Q: What is the target, and where does the binder sit?

A: It is a metal-sulfur cluster biosynthetic enzyme, or one domain of it. A helical minibinder of 93 residues covers a patch of loops and helices that mixes hydrophobic and polar side chains. All structures and outcomes here are computed, not measured.

Q: The target sequence is: MITKEDVLKAIEDVKHPAIDLSLVELGIVKTVEVENNKVKIIFAFPFPNIPIADMLINSIKQPIIGLGAEYEDSIVMMTEEEKQRFLMLEQSAWKGM

The starting binder is: SERIVRAIFLFHGYRDEDLLEVLEEYPSDEEAEEFFEEIYDQLSDSQIYSSIEKNLKRRLKEVGEEEDPRLRRVLKIMLRAVKRAKEEFERRQ

Co-folded model of the target and the binder:
Amino acid sequence: MITKEDVLKAIEDVKHPAIDLSLVELGIVKTVEVENNKVKIIFAFPFPNIPIADMLINSIKQPIIGLGAEYEDSIVMMTEEEKQRFLMLEQSAWKGM
Amino acid sequence: SERIVRAIFLFHGYRDEDLLEVLEEYPSDEEAEEFFEEIYDQLSDSQIYSSIEKNLKRRLKEVGEEEDPRLRRVLKIMLRAVKRAKEEFERRQ
Repeated sequence: MITKEDVLKAIEDVKHPAIDLSLVELGIVKTVEVENNKVKIIFAFPFPNIPIADMLINSIKQPIIGLGAEYEDSIVMMTEEEKQRFLMLEQSAWKGM
Repeated sequence: SERIVRAIFLFHGYRDEDLLEVLEEYPSDEEAEEFFEEIYDQLSDSQIYSSIEKNLKRRLKEVGEEEDPRLRRVLKIMLRAVKRAKEEFERRQ
């Protein structure tokens, strides 16, 4: 049986390629729901056209599928408060590529 | 300003208006393509190039040719630019 703790351990250290923080810390991974063998991720993005959205999503999805989970996700826009937090974190932890 | 431009067009995201502003500054296809290629040349990462290319292809499917021809034009320019940057990067490997 896959637990929420198993999922969080699998993804909590997955980092953004240009910001020295995890996707969980940035709020890009907004919600993790686990019911039986099914994992649902809600992603939140600060802007509508994220050029690397597929790369970000796959970096979370692949470890979860690796646990043997049935996977589902959806995308929402960050609230204004979440976006301002993201922009502050981006500014402070920008590592460039 | 280069860092802000990279953040907008590579990672943190953009609006359609941001793309159309590029066409105002660089009205020829060649000039706009060179602008985006210079940005993409800085990436040096095959996975990131592939993600941007896939994103642009999806966007082109979503934008009807008759509905928004200027947006389709700049998306096609960006797609050519990222493909050239990716090819150049892979050639050097």

What happens with the binder changes F11G and N55Y?

A: The mutant is a better predicted binder and becomes the working design. Loop residue F11 lies against target H16, A18, I52, W94 and M97, contacts that glycine gives up. In helix 4, Y55 trades a hydrogen bond to the target's I50 backbone for packing against N49, keeping P51. The binder repositions, perhaps helped by the smaller loop residue, and its R6 and L10 reach target W94.

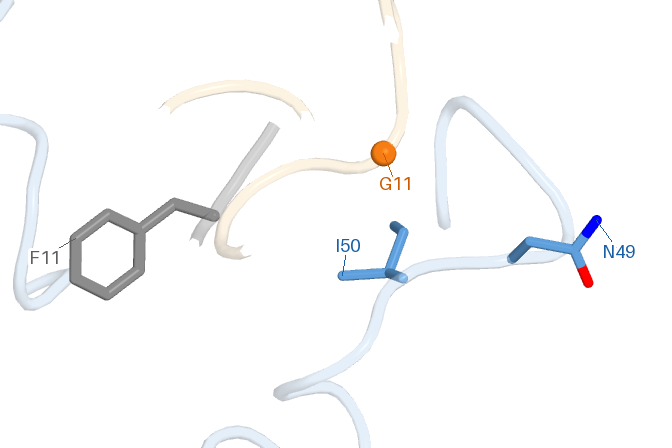
F11G near target N49 and I50, with the old binder overlaid on the new pose, the old side chain gray, the new orange and target residues blue. Throughout, dashed lines are the polar contacts of just the one model drawn; some don't hold up in repeat predictions, and the text doesn't count them.

Q: What about L10T with I48V?

A: They are predicted to weaken binding greatly. L10 in helix 1 contacts target H16, I19, E90 and W94, while I48 in helix 4 meets P17 and M55. The mutant cannot be placed reliably, so its contacts are unknown.

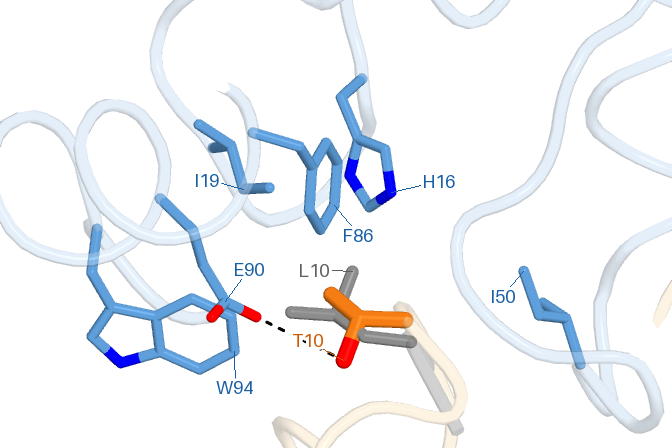
L10T among target H16, I19, F86, E90 and W94.

Q: And L10T and I48V together with D68N?

A: This combination is computed to be favorable, and all three carry forward. T10 rests against target F86 and hydrogen-bonds to E90, a suitable partner for a hydroxyl. V48 keeps target M55, and binder F9 gains a backbone hydrogen bond to H16. Only D68N separates this mutant from the previous one, yet that loop position has no lasting target contact, so the contacts leave its effect unexplained.

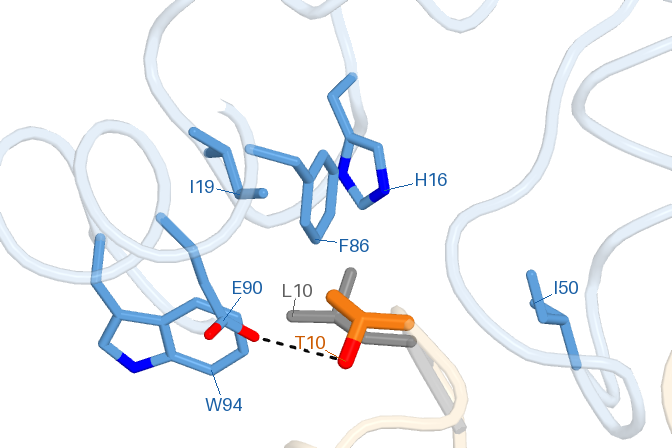
L10T with target H16, I19, I50, F86, E90 and W94.

Q: How do G11V, V48F and Y55M fare?

A: They make a much poorer predicted binder. V11 and F48 reach more hydrophobic surface, including target I52 and M97, but binder M55 retains only P51. The binder moves, losing R6's contacts and F9's backbone hydrogen bond. The added bulk may displace helix 1.

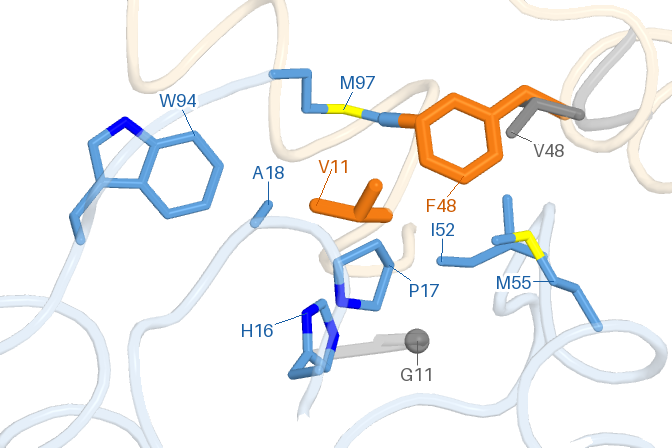
G11V and V48F near target H16, I52, M55 and M97, with the old binder overlaid on the new pose.

Q: What do R6E, S51D and R59Q do?

A: Predicted binding weakens sharply. S51 in helix 4 hydrogen-bonds to the target backbone at P51, D54 and M55; aspartate, lacking the hydroxyl donor, only packs against M55. E6 loses target E90, possibly through charge repulsion, while position 59 grazes N49 either way.

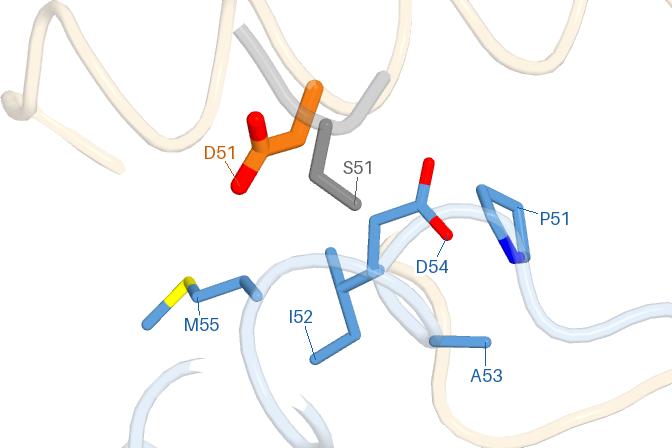
S51D beside target P51, I52, D54 and M55.

Q: What about F9L and Q42K?

A: The pair is computed to be strongly unfavorable. In helix 1, L9 keeps target A18, I52, W94 and M97 but loses P17 and H16, including the backbone hydrogen bond. Position 42 in helix 3 still meets target M97. Binder T10 also loses F86, suggesting a wider loosening.

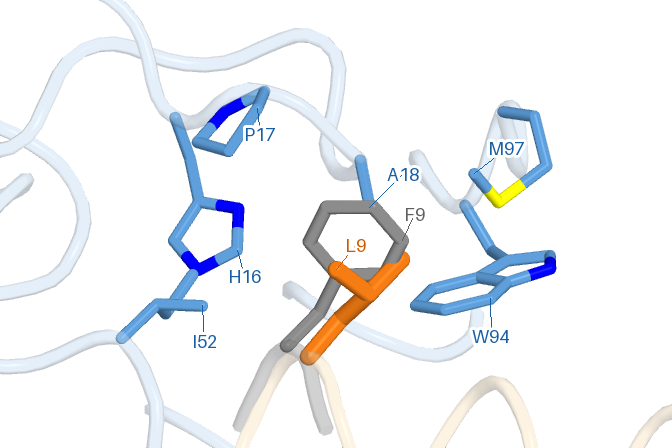
F9L among target H16, P17, A18, I52, W94 and M97.

Q: Suppose the changes are T10M, H12W and S51H?

A: That mutant is a far poorer predicted binder, with no dependable placement. In the working design, loop residue H12 lies against target F47 and L87 and, like T10, hydrogen-bonds to E90. All three changes enlarge hydrogen-bonding residues, so crowding is plausible.

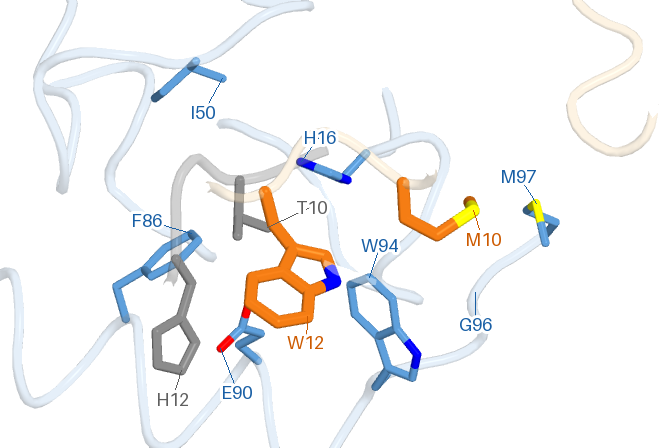
H12W and T10M near target F86, E90 and W94, with the mutant overlaid on the earlier pose.

Q: How about H12G and R80K?

A: They are predicted to weaken binding substantially. Glycine loses histidine's hold on target L87 and E90 and only brushes F47, while binder F9 and S51 also lose hydrogen bonds. Position 80 in helix 5 makes no stable contact, so the missing ring is the likelier cause.

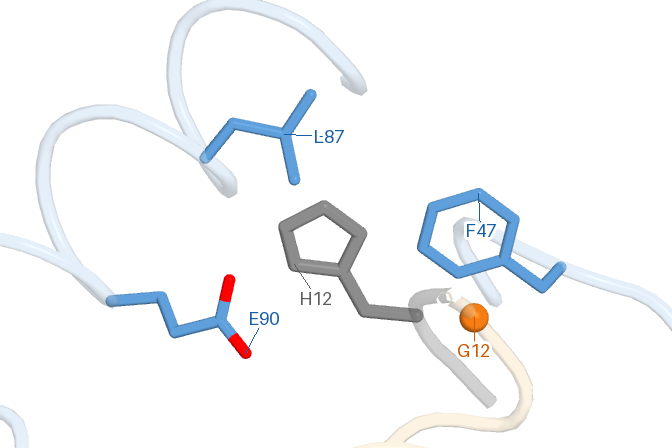
H12G beside target F47, L87 and E90.

Q: And Q42K with Q47A?

A: The computed effect is very unfavorable. K42 slips to the margin of target M97, and position 47 in helix 4 skims M55 before and after. Binder Y14 loses N49, while R6 gains a salt bridge to E90. These modest differences hardly explain so large a drop.

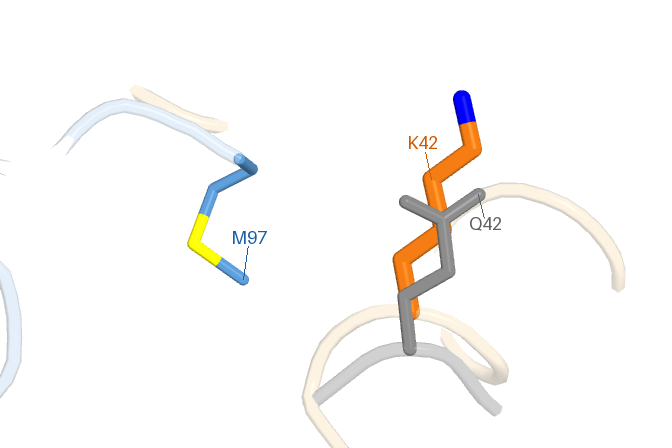
Q42K beside target M97.

Q: What comes of S44R and V82A?

A: Predicted binding is much weaker, and no reliable complex emerges. Neither loop residue S44 nor V82 in helix 5 consistently touches the target, so the contacts offer no explanation.

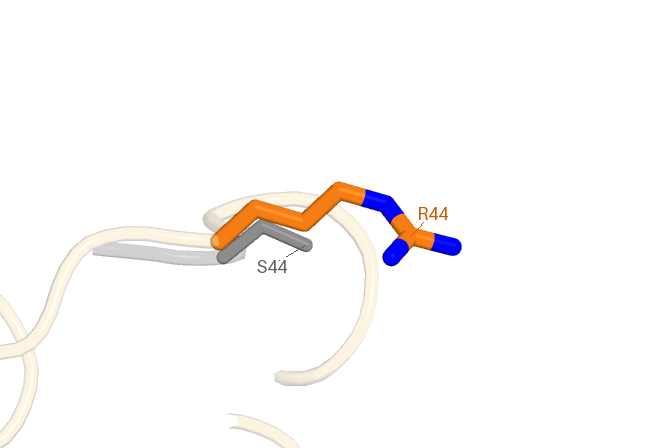
S44R, with no target residue near enough to draw.

Q: What if S44R is paired with F9L?

A: Together they are predicted to strengthen binding, and both join the working design. L9 gives up target P17 and W94 but keeps A18, I52, M97 and, this time, the backbone hydrogen bond to H16. Binder T10 picks up W94, and Y14 gains P51. R44 has no persistent contact. Each change also appears in a poorer mutant, so their value seems to depend on context.

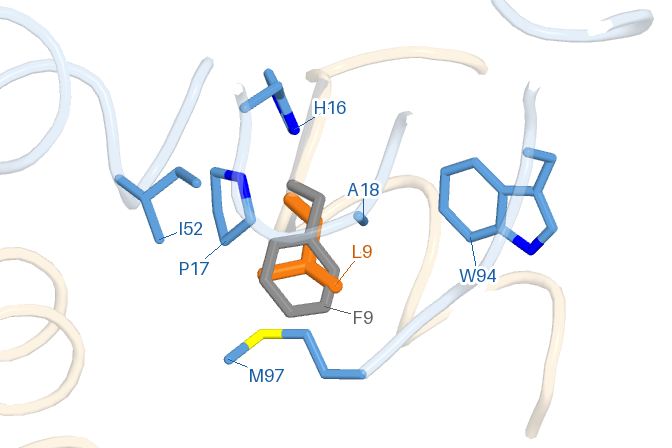
F9L with target H16, P17, A18, I52, W94 and M97.

Q: How do L9Q and L43Y compare?

A: They give a much poorer predicted binder. Q9 hydrogen-bonds to target W94 but loses I52, M97 and the bond to H16. In helix 3, position 43 swaps target M97 for P17 as the binder shifts. A polar amide probably suits this hydrophobic patch less well than leucine.

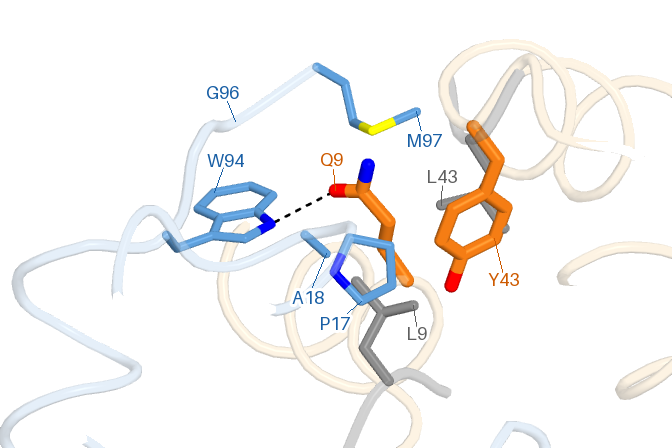
L9Q and L43Y near target P17, A18, W94 and M97, with the old binder overlaid on the new pose.

Q: What about G11K and Y14H?

A: These are computed to be highly unfavorable, leaving the binder's position uncertain. G11 sits just beside target F47, N49 and I50, where lysine may not fit. Histidine may also replace Y14's loop packing against target N49 and P51 poorly.

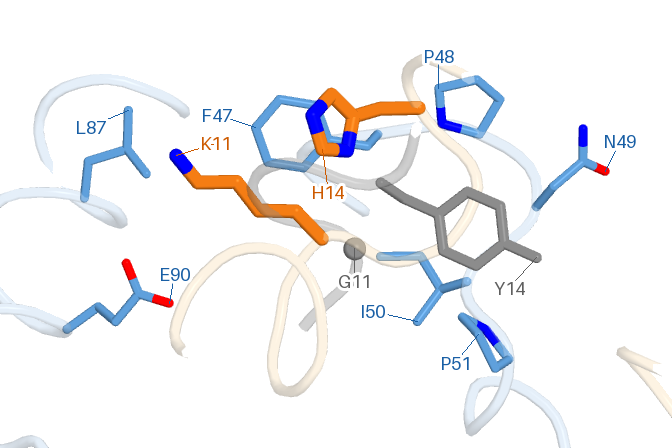
G11K and Y14H near target F47, N49, I50 and P51.

Q: And A7L, H12G and K57E?

A: Binding is predicted to weaken markedly. L7 in helix 1 reaches target F47, and G12 bonds backbone to backbone with F47 but loses E90. E57 in helix 4 makes no regular contact. The binder shifts and L9 loses target H16 and A18, losses the new contacts apparently cannot offset.

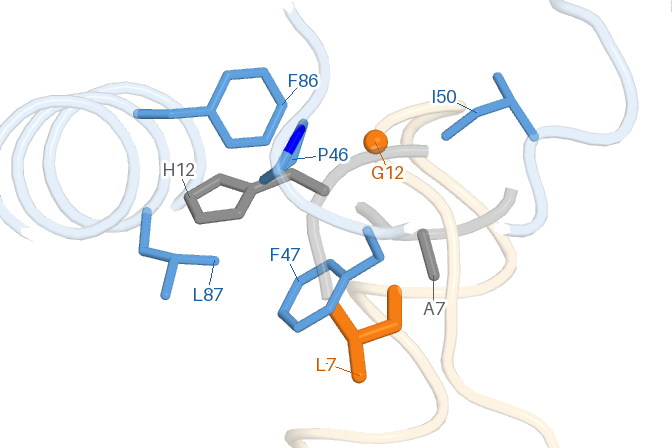
H12G and A7L near target F47, F86 and L87, with the old binder overlaid on the new pose.

Q: What is the result of Y14P and Q42K?

A: It is a far poorer predicted binder, with no trustworthy arrangement. Proline removes the ring that meets target N49 and P51 and may distort the loop. Q42 only grazes target M97 here, but every mutant containing Q42K fares badly, so proline cannot take all the blame.

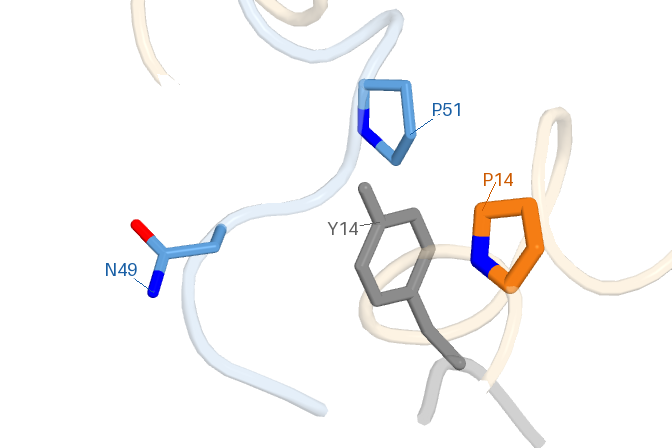
Y14P beside target N49 and P51.

Q: How about D45S with I77R?

A: The pair is computed to be very unfavorable. Loop position 45 loses a faint contact with target M97, and position 77 in helix 5 has no stable contact either way. The binder moves, and L9 loses target H16, A18 and I52. The cause may be indirect, such as arginine disturbing the binder's fold.

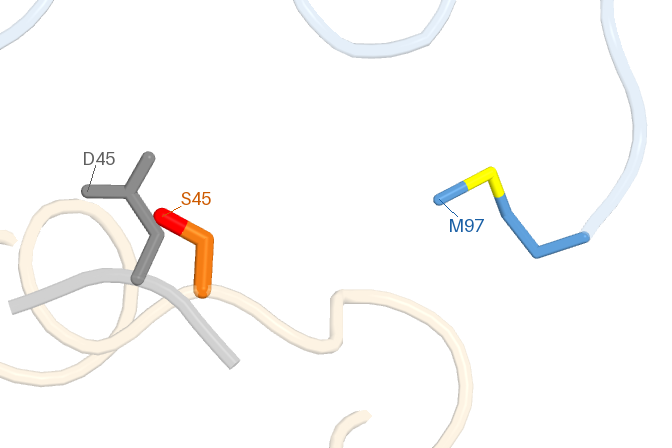
D45S near target M97.

Q: What do H12G and D41S give?

A: Predicted binding weakens greatly. G12 hydrogen-bonds to target E90 through its backbone but lacks histidine's packing, and position 41 in helix 3 has no steady partner. In the altered pose, binder Y14 and D16 bond to target N49, while L9 again loses H16, A18 and I52.

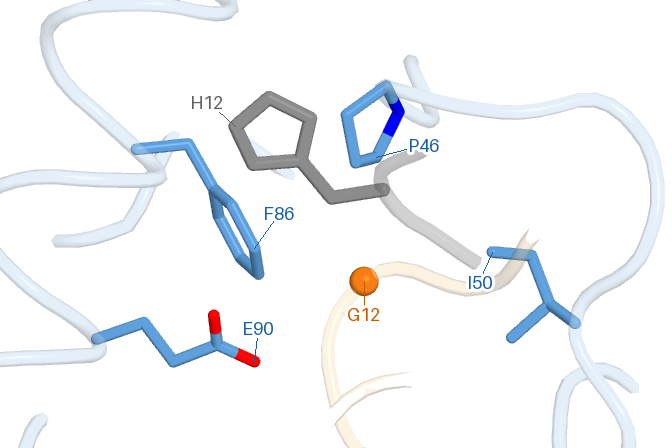
H12G near target P46, I50, F86 and E90, with the old binder overlaid on the new pose.

Q: And I8L with H12G?

A: This is a much poorer predicted binder. Position 8 in helix 1 loses its light contact with target I50, P51 and I52, and G12 merely skims the area around F47. Binder R3 gains a salt bridge to E90 as the pose changes, but R6 loses W94 and L9 loses H16 and A18.

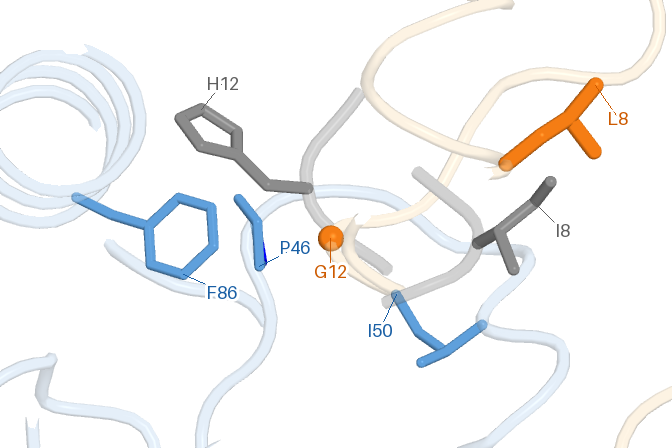
H12G and I8L near target P46, I50 and F86, with the old binder overlaid on the new pose.

Q: Which design is best overall?

A: The one carrying F9L, L10T, F11G, S44R, I48V, N55Y and D68N. It is a far better predicted binder than the start, with a confidently modelled interface. Its sequence is: SERIVRAILTGHGYRDEDLLEVLEEYPSDEEAEEFFEEIYDQLRDSQVYSSIEKYLKRRLKEVGEEENPRLRRVLKIMLRAVKRAKEEFERRQ

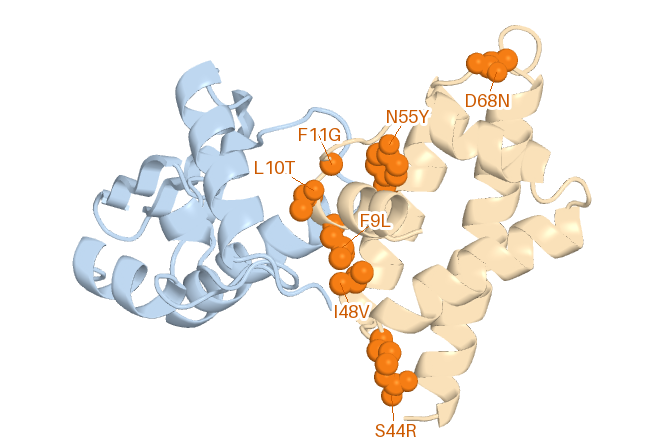
The final complex, with the target pale blue, the binder pale orange and side chains that differ from the start as orange spheres.

Q: So what does this target want from a binder?

A: In helix 1 and the following loop, the predictions favor a hydrophobic residue at 9 against target A18, I52 and M97, with its backbone bonded to H16. They favor threonine at 10 and histidine at 12 as hydrogen-bond partners for target E90, with R6 against W94, glycine at 11, and Y14 against N49 and P51.

In helix 4, they favor a compact V48 on target M55, a small hydroxyl at 51 for the target backbone, K54 paired with target D54, and Y55 on N49 and P51.

They disfavor mutants that remove H12, enlarge 11 or 51, or make 9 polar, and new contacts do not appear to compensate for dislodging position 9. Because the changes come in groups, these single-position preferences remain inferences.